# Designing a nanobody against Defective in cullin neddylation protein

The target is Defective in cullin neddylation protein from Neocallimastigaceae: MDFFRSMKNKIPSLREELNDSEIFKKIYRFAFLFGRQETQRSLELDIAIGLWQLLLPNKFKHLELWCDYLQNEYKRAISRDTWNLLLEFVNTVDEKMTNYDADGAWPVLIDNFVEYAKPIINNEN

The starting nanobody, numbered sequentially rather than by an antibody scheme: QVQLQESGGGLVQPGGSLRLSCAASGSTISGLILGWYRQPPGKQREWVATIILTWLKYYADSVKGRFAISRDNAKNTVYLQMNDLKPEDTAVYYCNAYNILTDSWGQGTQVTVSS

Co-folded model of the target and the binder:
């Protein structure tokens, strides 16, 4: 079954509502539940990456870097906390990650991504 | 909006191969989920393959092992390699690019598999 084909068919009816940031946040959070198999608490990495690619274009400058990092370095399923907090990261941390607080309540995976990404991002004009 | 143009269709014998191309213009395909669909004569359009990023690929059961989707972001192009073609693969093939914001289709290219 092609979960992403099913999501594609639903998007046109949702598109106008997705401009509201609170409605988008709800849809983003519920996407975890629809992508997760009922027998699992975590979201399979391939499904998570596909959903991030579907939901976060033009919202997350470093989306491709994030997905490549997960595929190459992390290679594990995504927890609900990581899923939810990535959107908070996207909404609150600047493109150069200058306001990132390592002592904040971020998942270890996001901390590790920031350490990985900062040297790469800061070497680009 | 990205604009999509398919090419590479034609007449081929059973067991033959074709490579379809879908050239994108107007904007980059980077950040889009890309797919191929087909519409056989007298039937509804059906899904064939999807690619997310350069490596996450999904196929309809009817084409697994015979078709391969790929993309080249630098050339702004997506491909469908079709091997071991059968008469039931005869269809107009459409390229599609989408995400939460946009959904774009090409005009199609005819593939005919016939003796």
């Amino acid at each position: 079954m092609d979960f992403f084909r099913s999501m594609k068919n639903k998007i046109p009816s949702l598109r106008e509502e997705l401009n509201d940031s609170e409605i988008f946040k709800k849809i983003y959070r519920f996407a975890f539940l629809f992508g997760r198999q009922e027998t699992q608490r975590s979201l399979e990495l391939d499904i998570a990456i596909g959903l991030w690619q579907l939901l976060l274009p033009n919202k997350f400058k470093h989306l491709e870097l994030w997905c490549d990092y997960l595929q190459n370095e992390y290679k594990r399923a995504i927890s609900r906390d990581t899923w939810n907090l990535l959107l908070e990261f996207v909404n609150t941390v600047d493109e150069k990650m200058t306001n990132y607080d390592a002592d904040g309540a971020w998942p270890v995976l996001i901390d590790n991504f920031v350490e990985y990404a900062k040297p790469i991002i800061n070497n680009e004009n | 909006q990205v604009q999509l143009q398919e090419s590479g269709g034609g007449l081929v014998q059973p067991g033959g191969s074709l490579r379809l191309s879908c050239a994108a213009s107007g904007s980059t395909i980077s950040g889009l989920i890309l797919g191929w669909y087909r519409q056989p004569p007298g039937k509804q359009r059906e899904w064939v393959a999807t690619i997310i990023l350069t490596w996450l690929k999904y196929y309809a059961d009817s084409v697994k092992g015979r078709f391969a989707i790929s993309r080249d972001n630098a050339k702004n192009t997506v491909y469908l390699q079709m091997n071991d073609l059968k008469p039931e693969d005869t269809a107009v093939y459409y390229c599609n690019a989408y995400n939460i914001l946009t959904d774009s289709w090409g005009q199609g290219t005819q593939v005919t598999v016939s003796s």

All structures and binding outcomes here are computed predictions, not assay measurements.

## 1. p.Leu53Arg, p.Tyr98Phe and p.Thr102Ile

Problem: Is it true, as my colleague thinks, that p.Leu53Arg, p.Tyr98Phe and p.Thr102Ile together weaken the starting design's predicted binding?

Solution: No, predicted binding is stronger, and this variant becomes the running best. In CDR2, Leu53 rests against target Gln53 and Cys67, whereas Arg53 touches target Ile49 and forms salt bridges with Glu64 and Asp68. In CDR3, Phe98 loses tyrosine's hydrogen bond to the target's Phe4 backbone, and position 102 stays peripheral. Charge pairing plausibly helps, but no mutation is isolated.

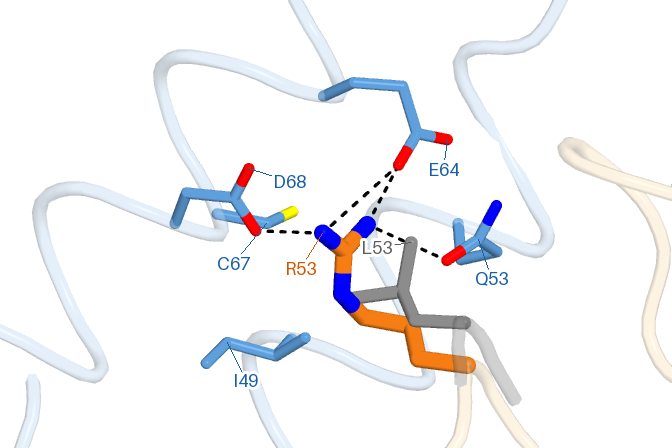
Binder p.Leu53Arg (old side chain gray, new orange) with target Ile49, Glu64 and Asp68 (blue). Dashes in these pictures mark polar contacts in a single prediction; the description keeps to bonds found in a majority of the models.

## 2. p.Ile100Tyr

Problem: Any binding penalty from p.Ile100Tyr?

Solution: Yes, a predicted penalty, so Ile100 stays. This CDR3 residue sits in a hydrophobic pocket of target Ile11, Leu18, Phe24 and Leu55. Tyrosine keeps the backbone hydrogen bonds and reaches target Pro57 and Lys59 but misses Phe24, suggesting a poorer fit in this setting.

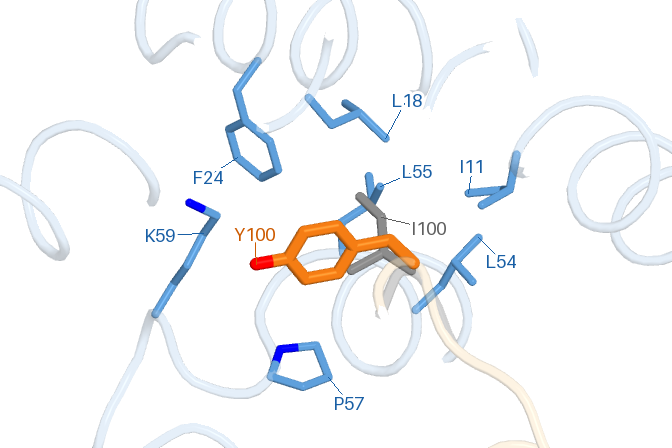
Binder p.Ile100Tyr with target Leu18, Phe24 and Lys59.

## 3. p.Leu32Asn and p.Arg53His

Problem: Is p.Leu32Asn with p.Arg53His a gain, a loss or neutral for binding?

Solution: A large predicted loss. Binder His53 hydrogen-bonds to target Glu64 but gives up both salt bridges, while CDR1 position 32 only grazes target Gln53 either way. A mostly uncharged histidine probably suits this acidic patch less well, though either mutation could be responsible.

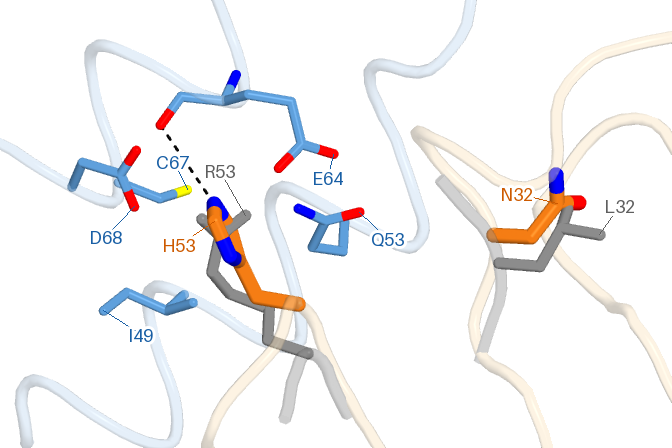
Binder p.Arg53His and p.Leu32Asn with target Gln53, Glu64 and Asp68.

## 4. p.Ser30Val, p.Ile33Gly and p.Phe98Asn

Problem: Would p.Ser30Val, p.Ile33Gly and p.Phe98Asn together help or hurt the interaction?

Solution: They hurt predicted binding badly, and no reliable complex emerges. Binder Ser30 is peripheral, but Ile33 and Phe98 both lean on target Leu54, and on Phe4 and Lys8 respectively. Removing two hydrophobic side chains may leave that surface uncovered.

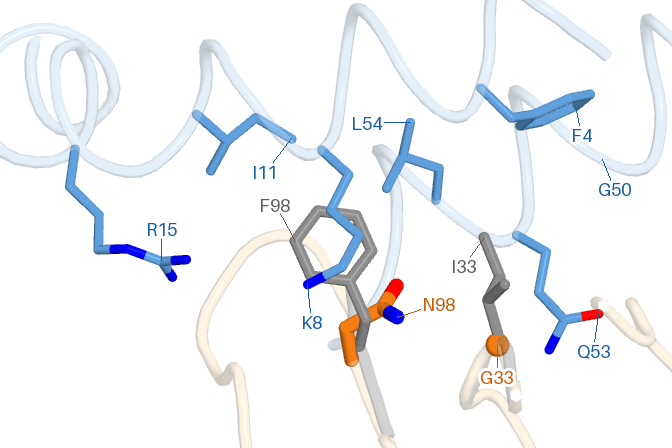
Binder p.Phe98Asn and p.Ile33Gly, overlaid on the earlier pose, with target Phe4, Lys8 and Leu54.

## 5. p.Asn99Phe

Problem: My colleague expects the p.Asn99Phe variant to bind more poorly than the running best. Do you agree?

Solution: Yes, predicted binding is far weaker. Asn99 in CDR3 lies against target Pro57. A bulky ring might crowd that spot or reshape the loop, but the variant's placement is too uncertain to tell.

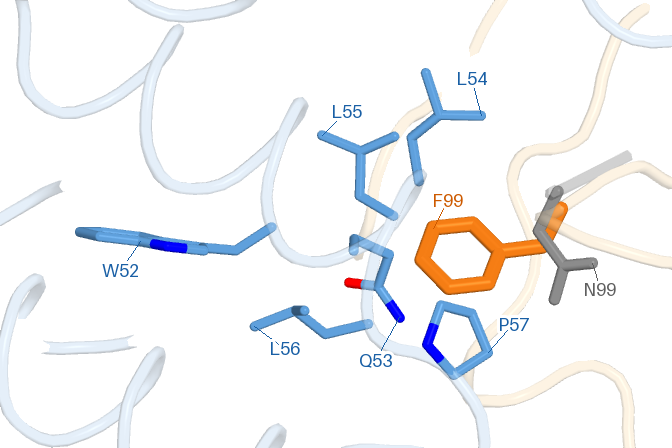
Binder p.Asn99Phe, overlaid on the earlier pose, with target Leu54 and Pro57.

## 6. p.Ile52Asn

Problem: Any binding penalty from p.Ile52Asn?

Solution: Yes, a large predicted penalty, with no dependable binding geometry. Ile52 in CDR2 covers target Phe4 and Gly50. That nonpolar surface probably offers an amide little in return for shedding its water.

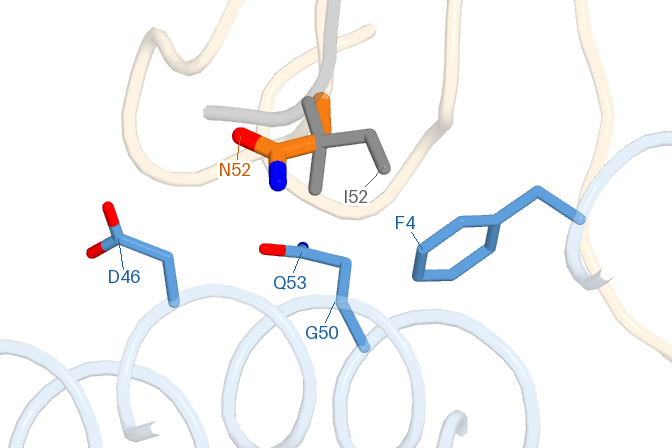
Binder p.Ile52Asn, overlaid on the earlier pose, with target Phe4 and Gly50.

## 7. p.Phe98Ile

Problem: How would you label p.Phe98Ile for binding: gain, loss or neutral?

Solution: A large predicted gain, and Ile98 joins the running best. It keeps the ring's contacts with target Lys8 and Leu54 and adds Arg5. Elsewhere, binder Thr50 gains a hydrogen bond to target Asp2. The compact, branched side chain may let the target's N-terminal helix settle more snugly.

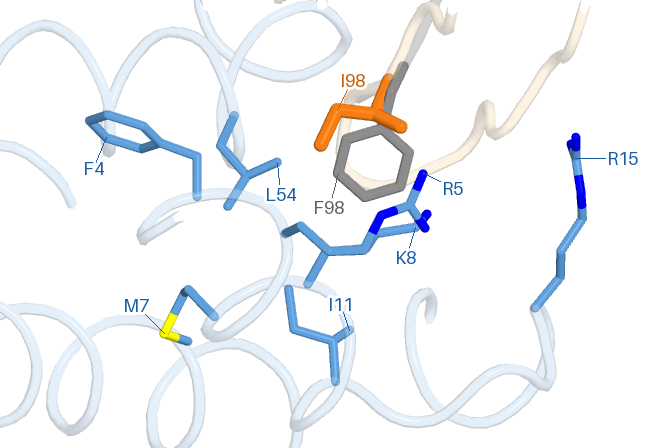
Binder p.Phe98Ile with target Arg5, Lys8 and Leu54.

## 8. p.Ser30Arg

Problem: Would p.Ser30Arg help or hurt the interaction?

Solution: Neither, really: predicted binding is comparable, and Ser30 stays. This CDR1 serine only brushes target Gln53, and arginine finds no lasting partner, so its charge probably goes unused.

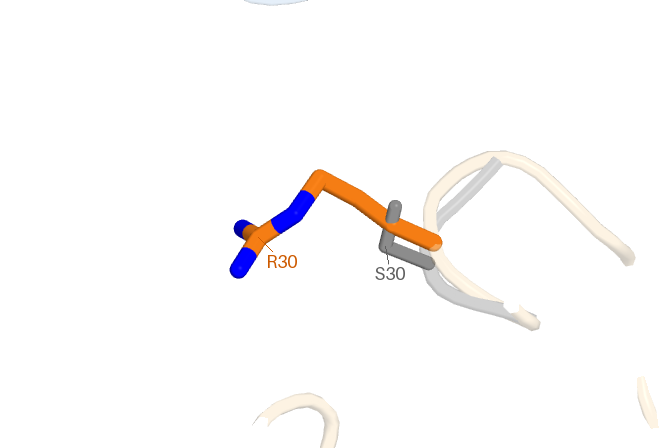
Binder p.Ser30Arg, with no target residue near enough to draw.

## 9. p.Leu32Phe and p.Ile100Tyr

Problem: Is my colleague right that p.Leu32Phe with p.Ile100Tyr weakens predicted binding?

Solution: No, predicted binding is stronger, and both mutations are carried forward. Binder Phe32 merely skims target Gln53. Binder Tyr100 trades target Ile11 for Lys59 and, unlike in variant 2, retains Phe24. Having Ile98 or Phe32 in the binder may help seat the ring, but the contributions are not separated.

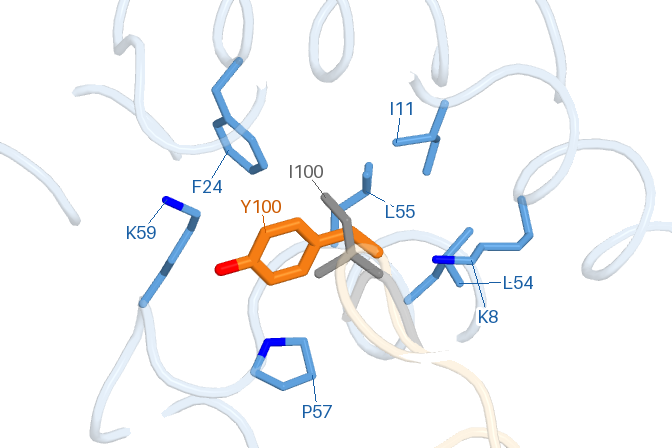
Binder p.Ile100Tyr with target Phe24, Leu55 and Lys59.

## 10. p.Arg53Leu, p.Asn99Thr and p.Tyr100Ile

Problem: Any binding penalty from combining p.Arg53Leu, p.Asn99Thr and p.Tyr100Ile?

Solution: Yes, a heavy predicted penalty. Binder Leu53 cannot form the salt bridge to target Asp68, and binder Ile100 lacks tyrosine's contacts with target Phe24, Leu55 and Lys59. Either loss could matter. Binder Thr99 preserves the backbone hydrogen bond to target Lys8.

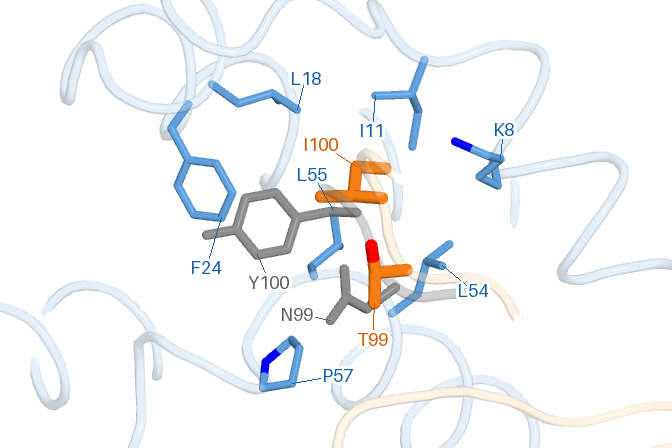
Binder p.Tyr100Ile and p.Asn99Thr with target Lys8, Phe24 and Leu55.

## 11. p.Gly31Val

Problem: Is p.Gly31Val a gain, a loss or neutral for binding?

Solution: A large predicted loss. Both CDR1 residues hardly reach target Gln53 and Pro57, so direct contacts do not explain it. Binder Arg53 does lose its salt bridge to target Asp68. Glycine may permit a backbone shape that keeps neighboring loops in place.

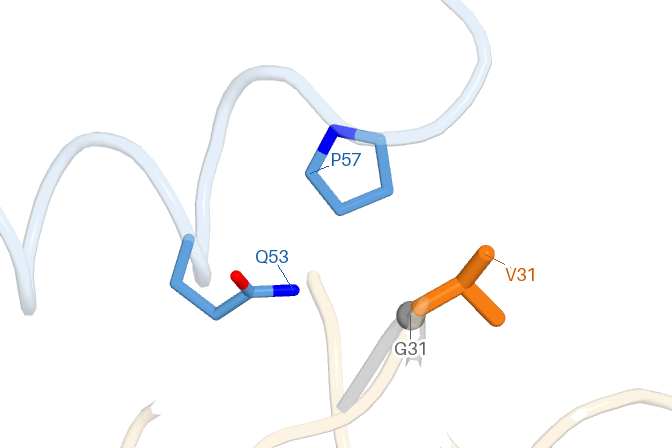
Binder p.Gly31Val with target Gln53 and Pro57.

## 12. p.Leu56Phe and p.Tyr100Phe

Problem: Would p.Leu56Phe with p.Tyr100Phe help or hurt the interaction?

Solution: The pair is predicted to hurt greatly. In CDR2, Phe56 keeps contact with target Asp46 and Ile49 and adds Gln71. Binder Phe100, lacking the hydroxyl, still meets target Lys59 but exchanges Phe24 for Ile11. Extra bulk at 56 or altered seating at 100 could be the cause.

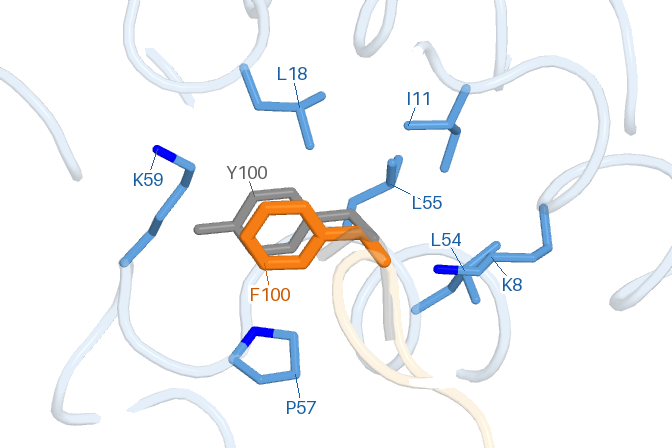
Binder p.Tyr100Phe with target Ile11, Leu18 and Lys59.

## 13. p.Ile52Asn and p.Asn99Arg

Problem: My colleague expects weaker binding from p.Ile52Asn with p.Asn99Arg. What is your opinion?

Solution: Your colleague is right: predicted binding is much weaker, with no trustworthy pose. In the running best, Ile52 covers target Phe4, Gly50 and Gln53, while binder Asn99 has a backbone hydrogen bond to target Lys8. Given variant 6, p.Ile52Asn may suffice to explain this, leaving arginine's effect unknown.

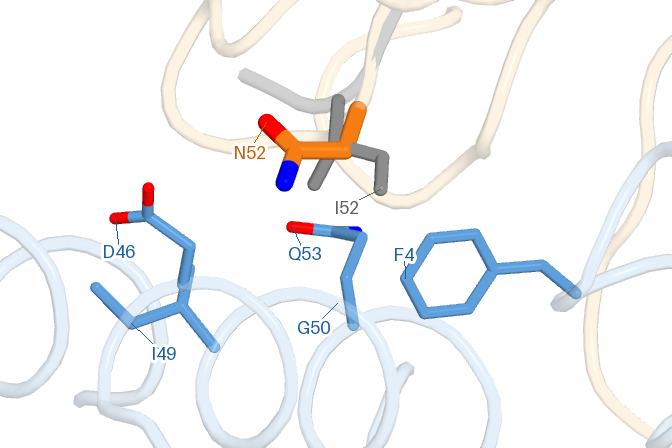
Binder p.Ile52Asn, overlaid on the earlier pose, with target Phe4, Gly50 and Gln53.

## 14. p.Asn96Ile

Problem: Any binding penalty from p.Asn96Ile?

Solution: Yes, a severe predicted penalty, and the binder cannot be placed reliably. Asn96, at the base of CDR3, hydrogen-bonds to target Arg5. An isoleucine side chain cannot, and may leave that charged group short of a partner.

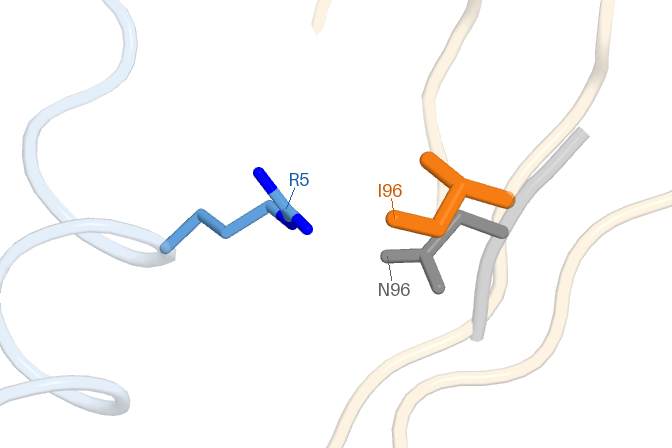
Binder p.Asn96Ile with target Arg5.

## 15. p.Ile52Thr, p.Arg53Tyr and p.Ile102Thr

Problem: Do p.Ile52Thr, p.Arg53Tyr and p.Ile102Thr together count as gain, loss or neutral for binding?

Solution: A large predicted loss, with the geometry unresolved. Binder Thr52 offers less hydrophobic surface to target Phe4, and binder Tyr53 has no positive charge for target Asp68. Both seem likelier causes than the change at peripheral position 102.

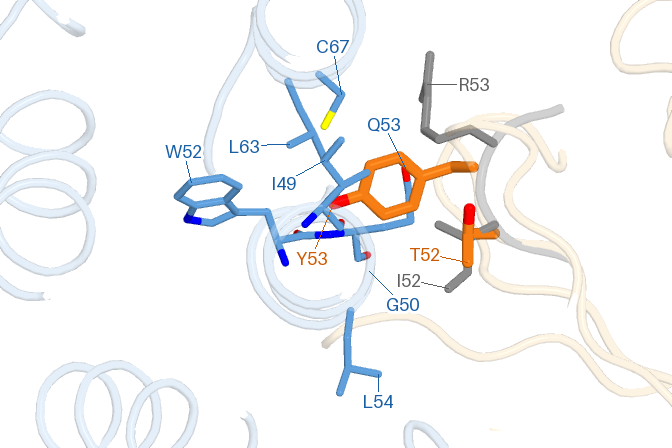
Binder p.Arg53Tyr and p.Ile52Thr, overlaid on the earlier pose, with target Gly50, Gln53 and Cys67.

## 16. p.Leu56Phe and p.Tyr100Leu

Problem: Would p.Leu56Phe with p.Tyr100Leu help or hurt the interaction?

Solution: They hurt predicted binding sharply. Binder Phe56 again reaches target Gln71. Binder Leu100 touches target Ile11, Leu18 and Phe24 but loses Leu55 and Lys59. Leucine may be too short to span the pocket, although Phe56 could share the blame.

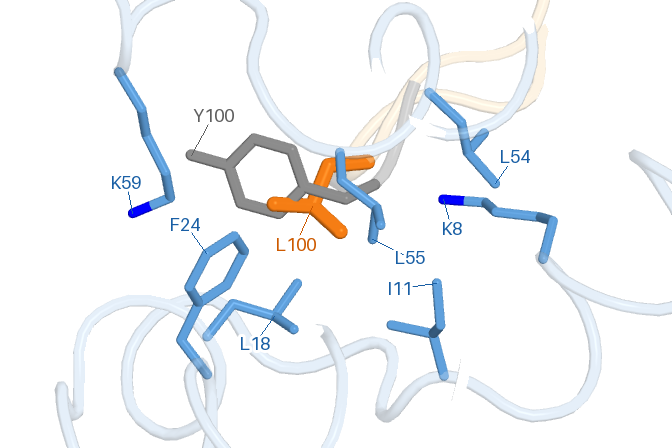
Binder p.Tyr100Leu with target Phe24, Leu55 and Lys59.

## 17. p.Ser30Asn and p.Ile33Thr

Problem: Is it true, as my colleague thinks, that p.Ser30Asn with p.Ile33Thr weakens predicted binding?

Solution: Yes, predicted binding falls steeply, and no convincing pose remains. Binder Ser30 has a backbone hydrogen bond to target Gln53, and binder Ile33 nestles against target Phe4, Gln53 and Leu54. Since position 30 tolerates arginine in variant 8, the smaller, more polar Thr33 is the likelier cause.

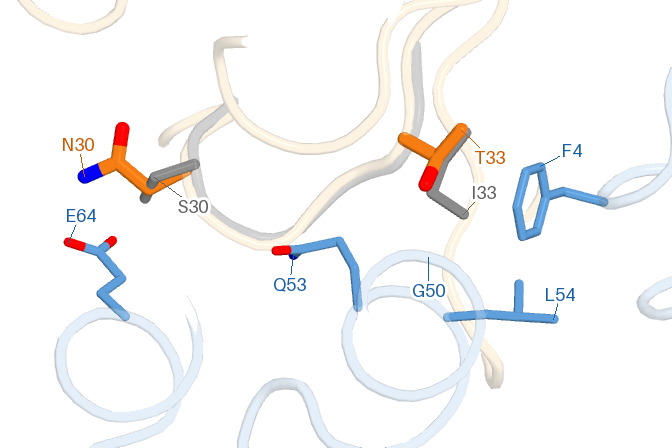
Binder p.Ile33Thr and p.Ser30Asn, overlaid on the earlier pose, with target Phe4, Gln53 and Leu54.

## 18. p.Leu56Tyr and p.Tyr100Trp

Problem: Any binding penalty from p.Leu56Tyr with p.Tyr100Trp?

Solution: Yes, a large predicted penalty, even though binder Tyr56 adds a hydrogen bond to target Gln71. Binder Trp100 leaves target Leu18, Phe24 and Lys59 for Ile11, Leu14 and Ile27. The larger ring may fit awkwardly, but neither mutation is tested alone.

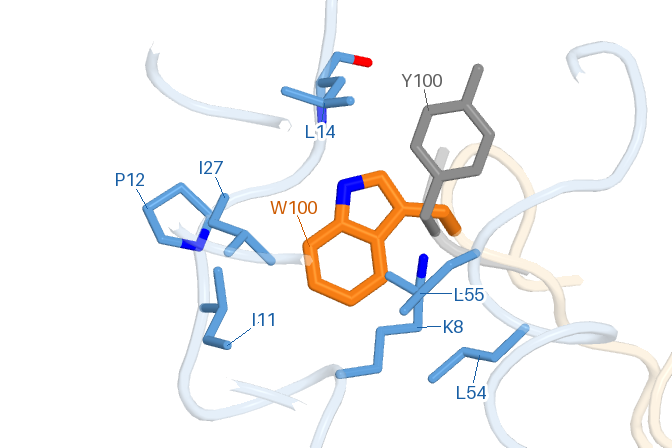
Binder p.Tyr100Trp with target Ile11, Leu14 and Ile27.

## 19. p.Tyr100Leu

Problem: Is p.Tyr100Leu alone a gain, a loss or neutral for binding?

Solution: A large predicted loss, so Tyr100 stays. Leucine loses contact with target Phe24 and Lys59, along with the backbone hydrogen bond to Leu54. This single mutation isolates position 100 and suggests that tyrosine's reach matters in this background.

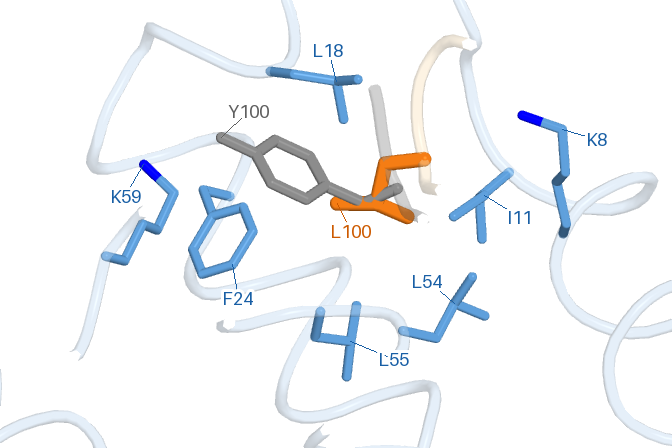
Binder p.Tyr100Leu with target Phe24, Leu54 and Lys59.

## The resulting design

The overall best is variant 9: QVQLQESGGGLVQPGGSLRLSCAASGSTISGFILGWYRQPPGKQREWVATIIRTWLKYYADSVKGRFAISRDNAKNTVYLQMNDLKPEDTAVYYCNAINYLIDSWGQGTQVTVSS

It carries p.Leu32Phe, p.Leu53Arg, p.Tyr98Ile, p.Ile100Tyr and p.Thr102Ile. Its interface is confidently modelled, and its predicted binding is far better than the starting design's.

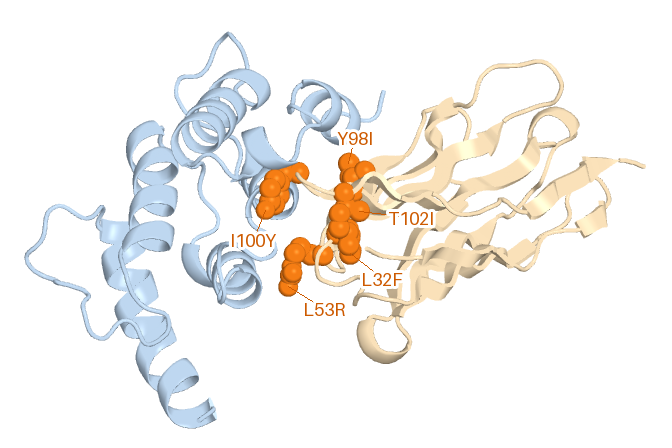
The final complex, with the target pale blue, the binder pale orange and side chains changed from the start as orange spheres.

## What this target wants from a binder

The predictions favor a hydrophobic center, with isoleucines at binder positions 33, 52 and 98 covering target Phe4, Gly50 and Leu54. Single mutations support isoleucine over asparagine at 52 and over phenylalanine at 98; the case for 33 rests on combined mutations.

Around that center, they favor polar partners: binder Asn96 for target Arg5 and, judging from combined mutations, binder Arg53 for the acidic patch at target Glu64 and Asp68. Binder Tyr37, Trp47, Trp55, Tyr58, Leu101 and Asp103 also line the modelled interface but are untested.

At binder position 100, the preference depends on context. Isoleucine does better alongside Leu32 and Phe98. With Phe32 and Ile98, the predictions favor tyrosine, the only residue tried that touches both target Phe24 and Lys59.

In the binder, they favor keeping Gly31, Asn99 and, less certainly, Leu56. They argue against making the hydrophobic center polar, removing partners of charged target residues, and adding bulk at 31 or 99.